Researcher: The target is a YCII-related domain-containing protein from Flavobacteriaceae: MRKLILLLLFPFLISAQDNAENKSQFVALYTVGNLWDKDKEPQNQPYFKEHSAFLSKLRKEETITLGARFSDTGMIVLKATDLQSAKALLHQDVAIQNGLFTVEVHPFLPFYRGCLE

The starting minibinder is: SEEERRAEIERLERRALRIGRRARRTSSKAELRRLRRRLLETYDELVKVARKHEGFAFFFAFVQDDQLDEIEEKLRQ

In silico complex, binder last:
Amino acid sequence: MRKLILLLLFPFLISAQDNAENKSQFVALYTVGNLWDKDKEPQNQPYFKEHSAFLSKLRKEETITLGARFSDTGMIVLKATDLQSAKALLHQDVAIQNGLFTVEVHPFLPFYRGCLE
Amino acid sequence: SEEERRAEIERLERRALRIGRRARRTSSKAELRRLRRRLLETYDELVKVARKHEGFAFFFAFVQDDQLDEIEEKLRQ
């Protein structure tokens, strides 16, 4: 009984530290949405500047850890606590809210490590 | 052709990424200013070639501000 307090504190400290540093990875795939005007350049699309600033902010915060384009799809990898948190974060982007782009978000479970230049 | 246009877009995207990588490796302010100029020229050419290509929108949205910001930050150091 006298050492029960120490055992309770030890698991609590480990859990709190792990939870604060433990984030999973998610892949987000962007395609143009219904608002996209094929007759306009990207920088002249509605909400394009807001979209660029939103992603730049996440990149500078190191929330986005990878970005790429393949074919007509934009891709990022991001850190989040869970899938719903990742979706909620990306839906703060007014470009998503207003349909300039659509985004799908999936768990990202890498199993080969490499370096991207 | 559309294939040739896509290839040119990708060539210019790769050039912009190479410039950004060089800018990360150098601490020379003179070189950083030259690389910034080349980067801006590359983006201007990309806009002209890509115009309304949807895939270019994602390169432009993700890369341009980050590359320019990184160079400007190093120039202020």
């Amino acid at each position: 009984m006298r050492k029960l307090i120490l055992l309770l504190l030890f698991p609590f400290l480990i859990s709190a530290q792990d939870n604060a540093e433990n984030k999973s990875q998610f892949v987000a795939l962007y395609t143009v949405g219904n608002l996209w005007d094929k007759d306009k350049e990207p920088q002249n699309q509605p909400y394009f500047k807001e979209h660029s600033a939103f992603l730049s902010k996440l990149r500078k915060e190191e929330t986005i850890t990878l970005g790429a384009r393949f074919s007509d799809t934009g891709m990022i990898v991001l850190k989040a606590t869970d899938l719903q948190s990742a979706k909620a974060l990306l839906h703060q982007d007014v470009a998503i809210q207003n349909g300039l782009f659509t985004v799908e978000v999936h768990p990202f479970l890498p199993f080969y490590r490499g370096c991207l230049e | 052709s559309e294939e040739e246009r896509r290839a040119e877009i990708e060539r210019l995207e790769r050039r912009a990424l190479r410039i950004g990588r060089r800018a990360r490796r150098t601490s020379s302010k003179a070189e950083l200013r030259r690389l910034r100029r080349r980067l801006l020229e590359t983006y201007d050419e990309l806009v002209k070639v890509a115009r309304k290509h949807e895939g270019f929108a994602f390169f432009f949205a993700f890369v341009q501000d980050d590359q320019l910001d990184e160079i400007e930050e190093k120039l202020r150091q």

Modeller: All structures and binding effects here are predictions, not measurements.

Researcher: Binder Glu13 forms a salt bridge with target Arg69. What is the expected binding outcome of E13W?

Modeller: Probably greatly diminished binding. The candidate has no reliable placement on the target, plausibly because bulky, neutral tryptophan cannot pair with arginine's charge.

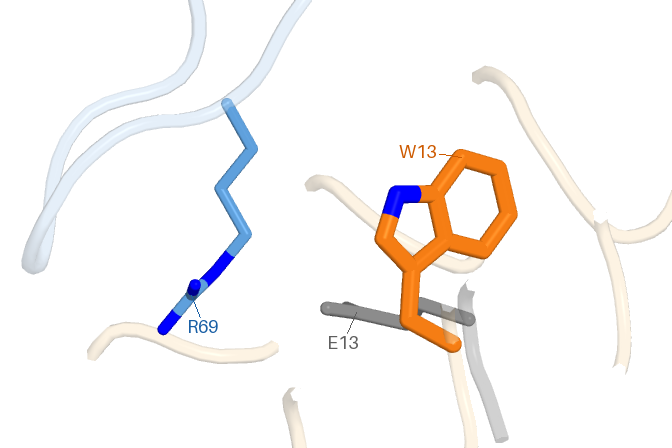
E13W near target Arg69, with the old side chain gray, the new one orange and target residues blue. The close-ups each come from a single predicted structure, whose polar contacts are dashed; the text counts only contacts that most of the models share.

Researcher: Binder Val47 rests against target Glu41, while binder Glu54 meets target Val32 and Trp36, near the like-charged Asp72. Do V47K and E54I make the binder less effective?

Modeller: No, more effective in prediction, and this becomes the parent sequence. Lys47 grazes target Gln43, and Ile54 sits against Val32, Trp36 and Asp72. Isoleucine likely suits that hydrophobic patch and removes repulsion, though this pair alone cannot assign credit.

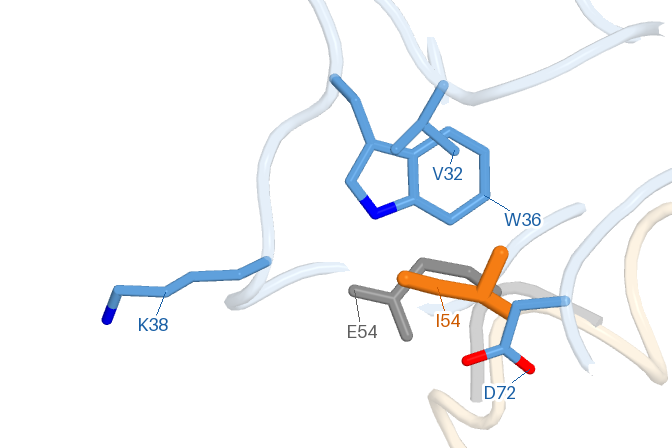
E54I beside target Val32, Trp36, Lys38 and Asp72.

Researcher: Binder Phe58 nestles among target Tyr30, Thr31, Asp72, Thr73, Gly74 and Phe101. Binder Ala61 touches target Phe48 and makes a backbone hydrogen bond to Ser52. F58T with A61I: gain, loss, or wash?

Modeller: A predicted loss. Thr58 keeps only Gly74, and Ile61 only Phe48. Lost aromatic packing and the missing hydrogen bond could both contribute.

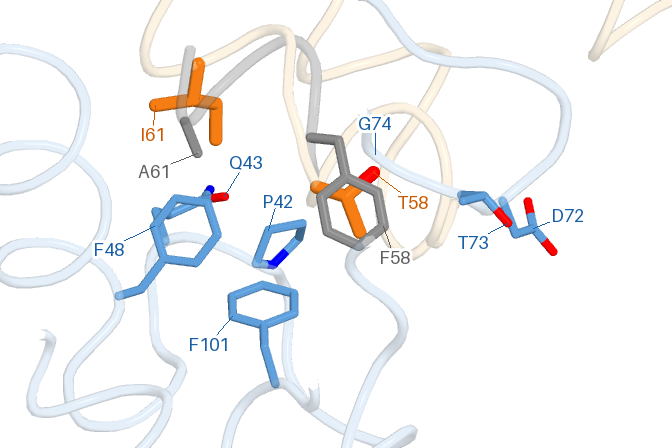
F58T and A61I with target Phe48, Asp72, Gly74 and Phe101.

Researcher: Binder Glu13 pairs with target Arg69, and binder Phe62 contacts target Leu55 and Ile76. Does E13Q with F62Y give the target a stronger partner than the parent sequence?

Modeller: No, a weaker one, as modelled. Gln13 hydrogen-bonds to Arg69, and Tyr62 retains only Leu55. The cost may lie in losing the charge pair, adding a hydroxyl beside hydrophobic residues, or both.

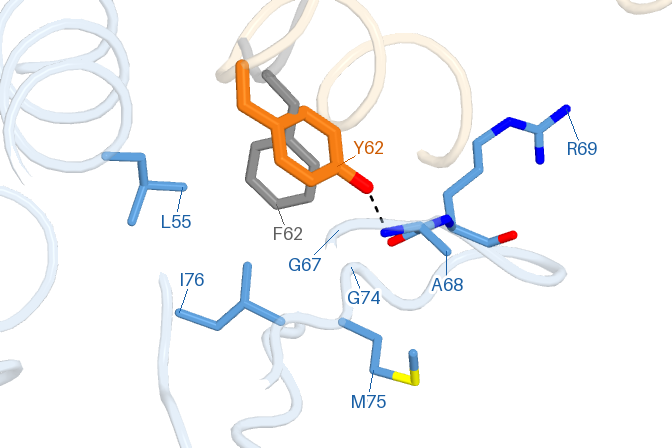
F62Y near target Leu55, Gly74 and Ile76.

Researcher: E13I also replaces the partner of target Arg69, while R24H changes a binder residue without lasting target contact. What is expected of them together?

Modeller: Probably much weaker binding, with no dependable bound arrangement. Every substitution tried at Glu13 removes its charge, suggesting the salt bridge matters, although R24H may contribute here.

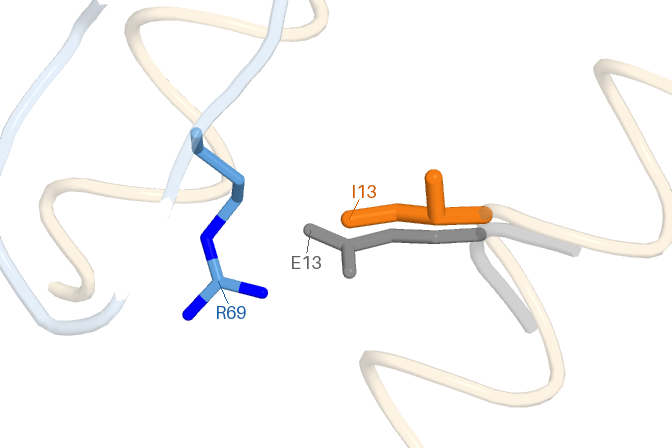
E13I beside target Arg69.

Researcher: Binder Ile54 lies against target Val32, Trp36 and Asp72. Does the reversal I54E make the binder less effective?

Modeller: Yes, less effective in prediction. The binder shifts, and Glu54 only brushes Asp72. With Lys47 unchanged, this isolates isoleucine's advantage, probably from covering hydrophobic surface without bringing two acids together.

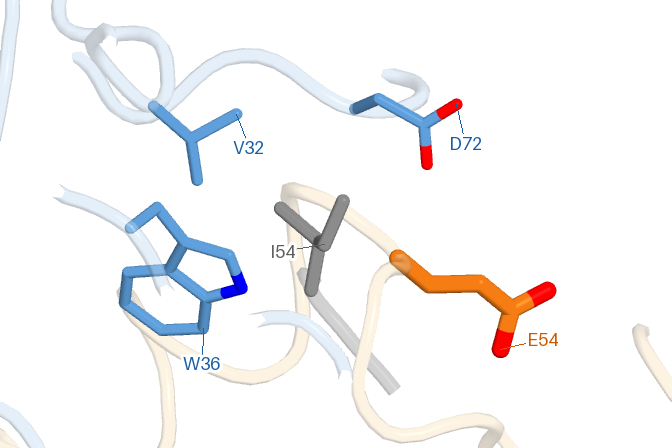
I54E with target Val32, Trp36 and Asp72.

Researcher: F58L replaces the binder's ring in the target pocket around Tyr30 and Phe101. Gain, loss, or wash?

Modeller: A computed loss. Leu58 keeps target Asp72, Thr73, Gly74 and Phe101 but misses Tyr30 and Thr31. Hydrophobicity alone seems insufficient without the ring's reach and flat shape.

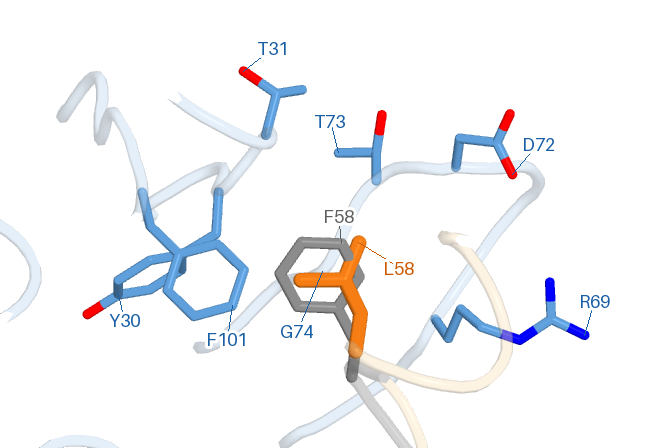
F58L among target Tyr30, Thr31, Asp72 and Phe101.

Researcher: Binder Phe56 only skims target Pro42 and Arg69. Does F56L give the target a stronger partner?

Modeller: No, a weaker one is predicted. Leu56 makes no persistent contact, and neighboring Gly55 loses its backbone hydrogen bonds to target Arg69 and Asp72. The ring may help seat this stretch of helix.

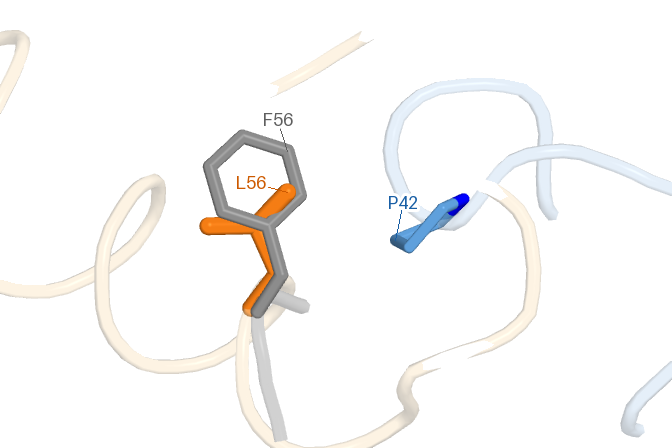
F56L near target Pro42.

Researcher: Binder Lys52, in a loop, touches target Asp39 and Glu41 and hydrogen-bonds to the Asp39 backbone. What is the expected outcome of K52G?

Modeller: Probably unchanged binding, so the parent sequence stays. Gly52 gives up those contacts, suggesting that this meeting of loops contributes little overall.

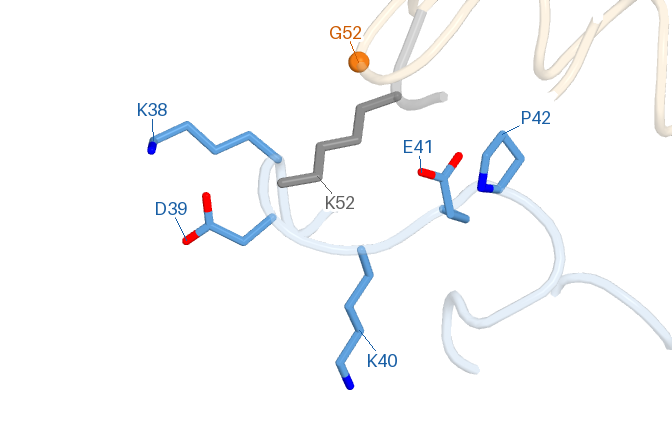
K52G beside target Asp39, Lys40 and Glu41.

Researcher: Binder Asp69 forms a salt bridge with target Lys60. Does D69N make the binder less effective?

Modeller: No, about equally effective as modelled, and Asp69 stays. Asn69 holds no regular contact. Perhaps the bridge barely repays the cost of drawing its charges away from water.

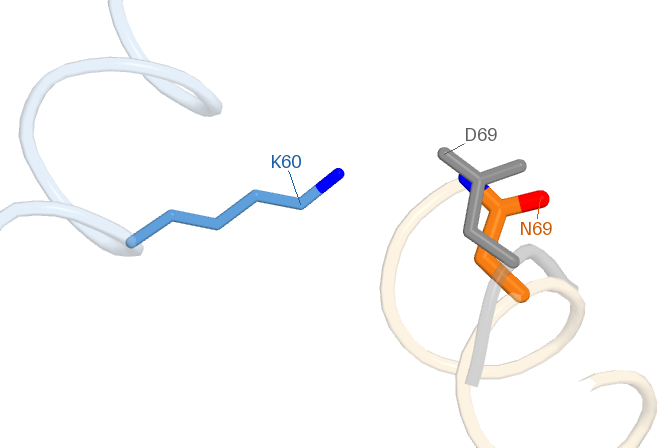
D69N near target Lys60.

Researcher: Binder Phe56 grazes target Pro42 and Arg69, while binder Phe62 leans on target Leu55 and Ile76. F56Y with F62A: gain, loss, or wash?

Modeller: A predicted gain, and both enter the parent sequence. Tyr56 keeps the light contacts, Ala62 just reaches Leu55, and binder Arg21 gains a salt bridge with target Glu117. A large side chain seems unnecessary at 62, but neither substitution can be credited alone.

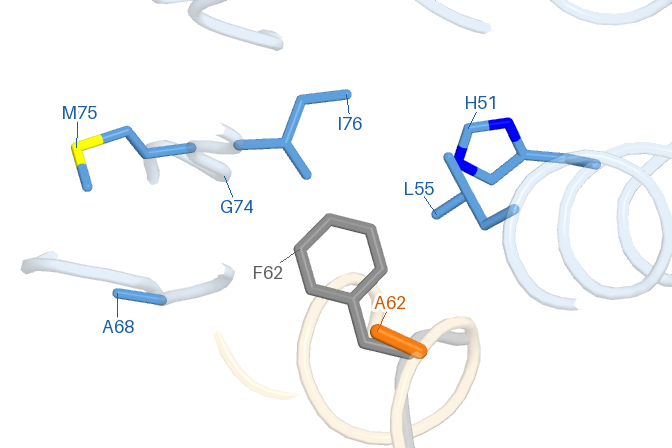
F62A with target His51, Leu55 and Ile76.

Researcher: Binder Phe60 contacts target Gln43 and Phe48. Does F60V give the target a stronger partner?

Modeller: Yes, a stronger one in prediction, making this the parent sequence. Val60 keeps only Phe48, and binder Gly55 loses its hydrogen bond to target Arg69. The contacts don't explain the improvement.

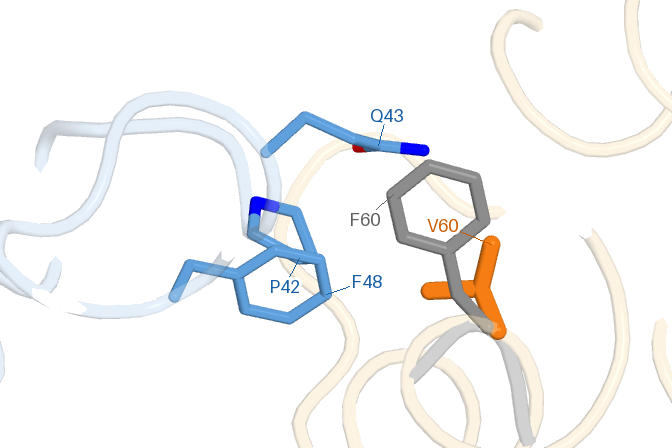
F60V beside target Pro42, Gln43 and Phe48.

Researcher: Binder Lys47 now brushes target Glu41, and binder Ile54 covers target Val32, Trp36 and Asp72. What is expected from K47N with I54Y?

Modeller: Probably diminished binding. The binder shifts, and Asn47 meets target Glu41, Pro42 and Gln43, hydrogen-bonding to the Gln43 backbone. Tyr54 merely skims target Ser71 and Asp72. Tyrosine may be too large for the hydrophobic patch, though the two effects aren't separated.

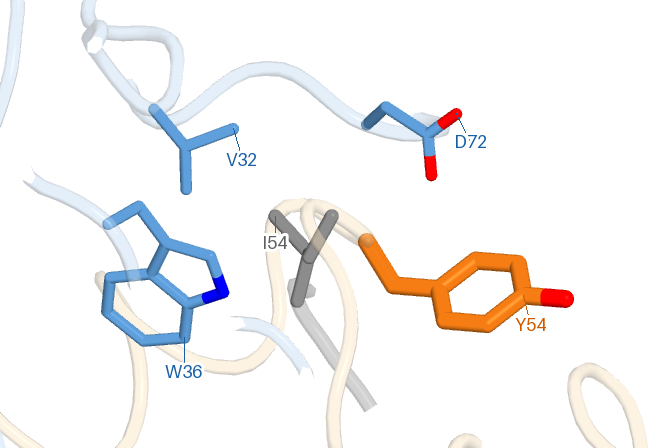
I54Y near target Val32, Trp36 and Asp72.

Researcher: Binder Phe59 lightly touches target Arg69, and binder Ala61 sits against target Phe48 with its backbone bonded to Ser52. Do F59E and A61N make the binder less effective?

Modeller: Yes, far less effective in prediction, and no trustworthy complex emerges. Asparagine may fit poorly at 61, or losing the ring at 59 may unsettle the binder's own packing.

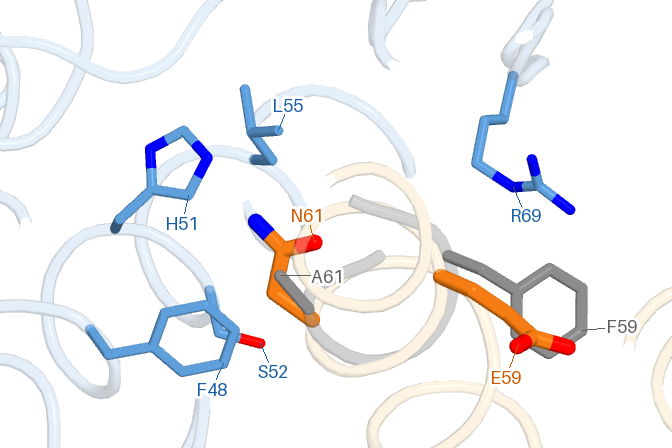
F59E and A61N with target Phe48, Ser52 and Arg69.

Researcher: Binder Phe58 fills its pocket, while binder Asp66 hydrogen-bonds to target Ser56 and forms a salt bridge with Arg59. F58I with D66N: gain, loss, or wash?

Modeller: A large predicted loss. Ile58 retains only target Asp72 and Thr73, and Asn66 scarcely reaches Ser56 and Arg59. The candidate probably weakens two anchors at once, in unknown proportions.

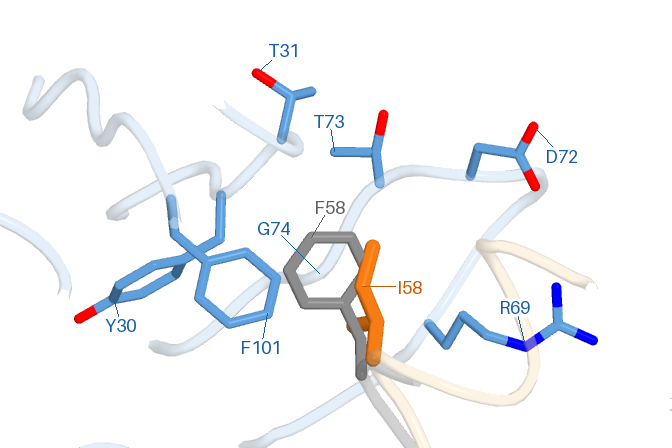
F58I among target Tyr30, Asp72, Thr73 and Phe101.

Researcher: Binder Ala61 adjoins target Phe48 and Ser52. Does A61V alone give the target a stronger partner?

Modeller: No, a far weaker one is predicted. Val61 keeps the backbone hydrogen bond and touches target Phe48, His51 and Ser52. The extra contact may reflect crowding against the target helix, consistent with the isoleucine and asparagine candidates. All three residues also favor helices less than alanine does.

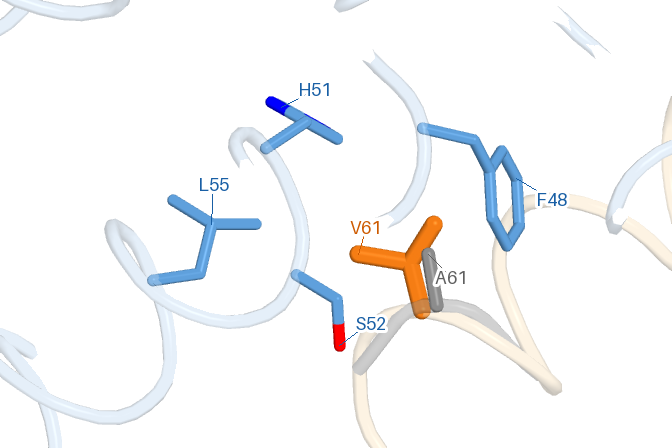
A61V beside target Phe48, His51, Ser52 and Leu55.

Researcher: Binder Lys47 grazes target Glu41, and binder Val60 rests on target Phe48. What is the expected outcome of K47V with V60A?

Modeller: Probably diminished binding. Val47 brushes target Glu41 and Gln43, while Ala60 hardly reaches Phe48. Alanine may be too small, and losing a positive charge near Glu41 could also matter.

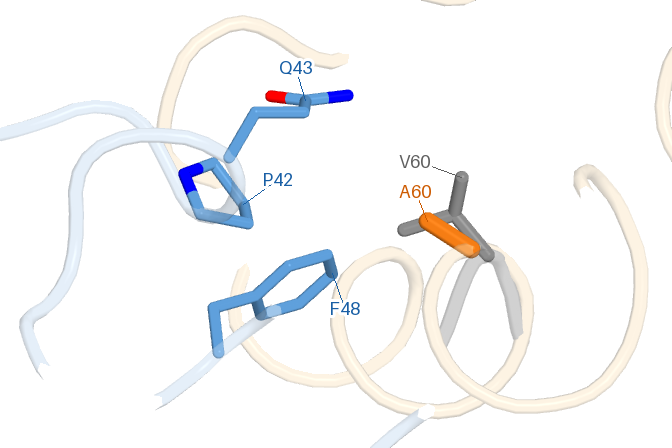
V60A near target Pro42, Gln43 and Phe48.

Researcher: Which candidate ranks highest overall?

Modeller: The one carrying V47K, E54I, F56Y, F60V and F62A, which has a confidently modelled interface and is predicted to bind far better than the start: SEEERRAEIERLERRALRIGRRARRTSSKAELRRLRRRLLETYDELKKVARKHIGYAFFVAAVQDDQLDEIEEKLRQ

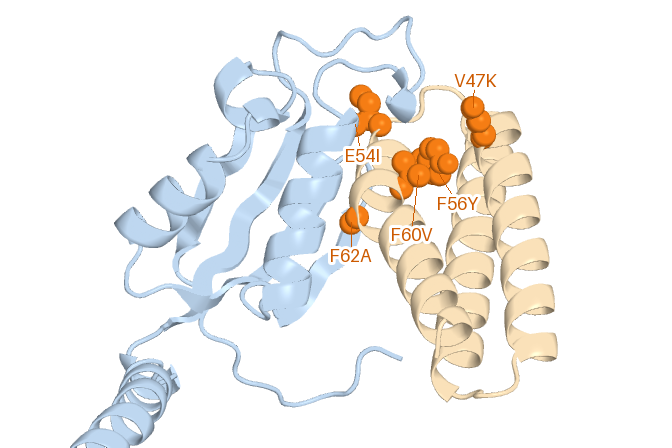
The whole final complex, with the target pale blue, the binder pale orange and side chains that differ from the start as orange spheres.

Researcher: What does this target want from a binder?

Modeller: The predictions favor an interface carried mainly by the binder's third helix: Ile54 against target Val32 and Trp36, Phe58 in the pocket around target Tyr30 and Phe101, and Val60 and a small Ala61 against target Phe48. They also favor an aromatic ring at binder position 56 and, on the first helix, an acidic Glu13 facing target Arg69.

The case for binder Lys47, Ala62 and Asp66, the partner of target Arg59, rests on paired substitutions only. Binder Lys52 and Asp69 appear replaceable.

The predictions argue against removing the charge at binder position 13, placing an acid or probably a bulky ring at 54, giving up the rings at 56 or 58, and enlarging 61.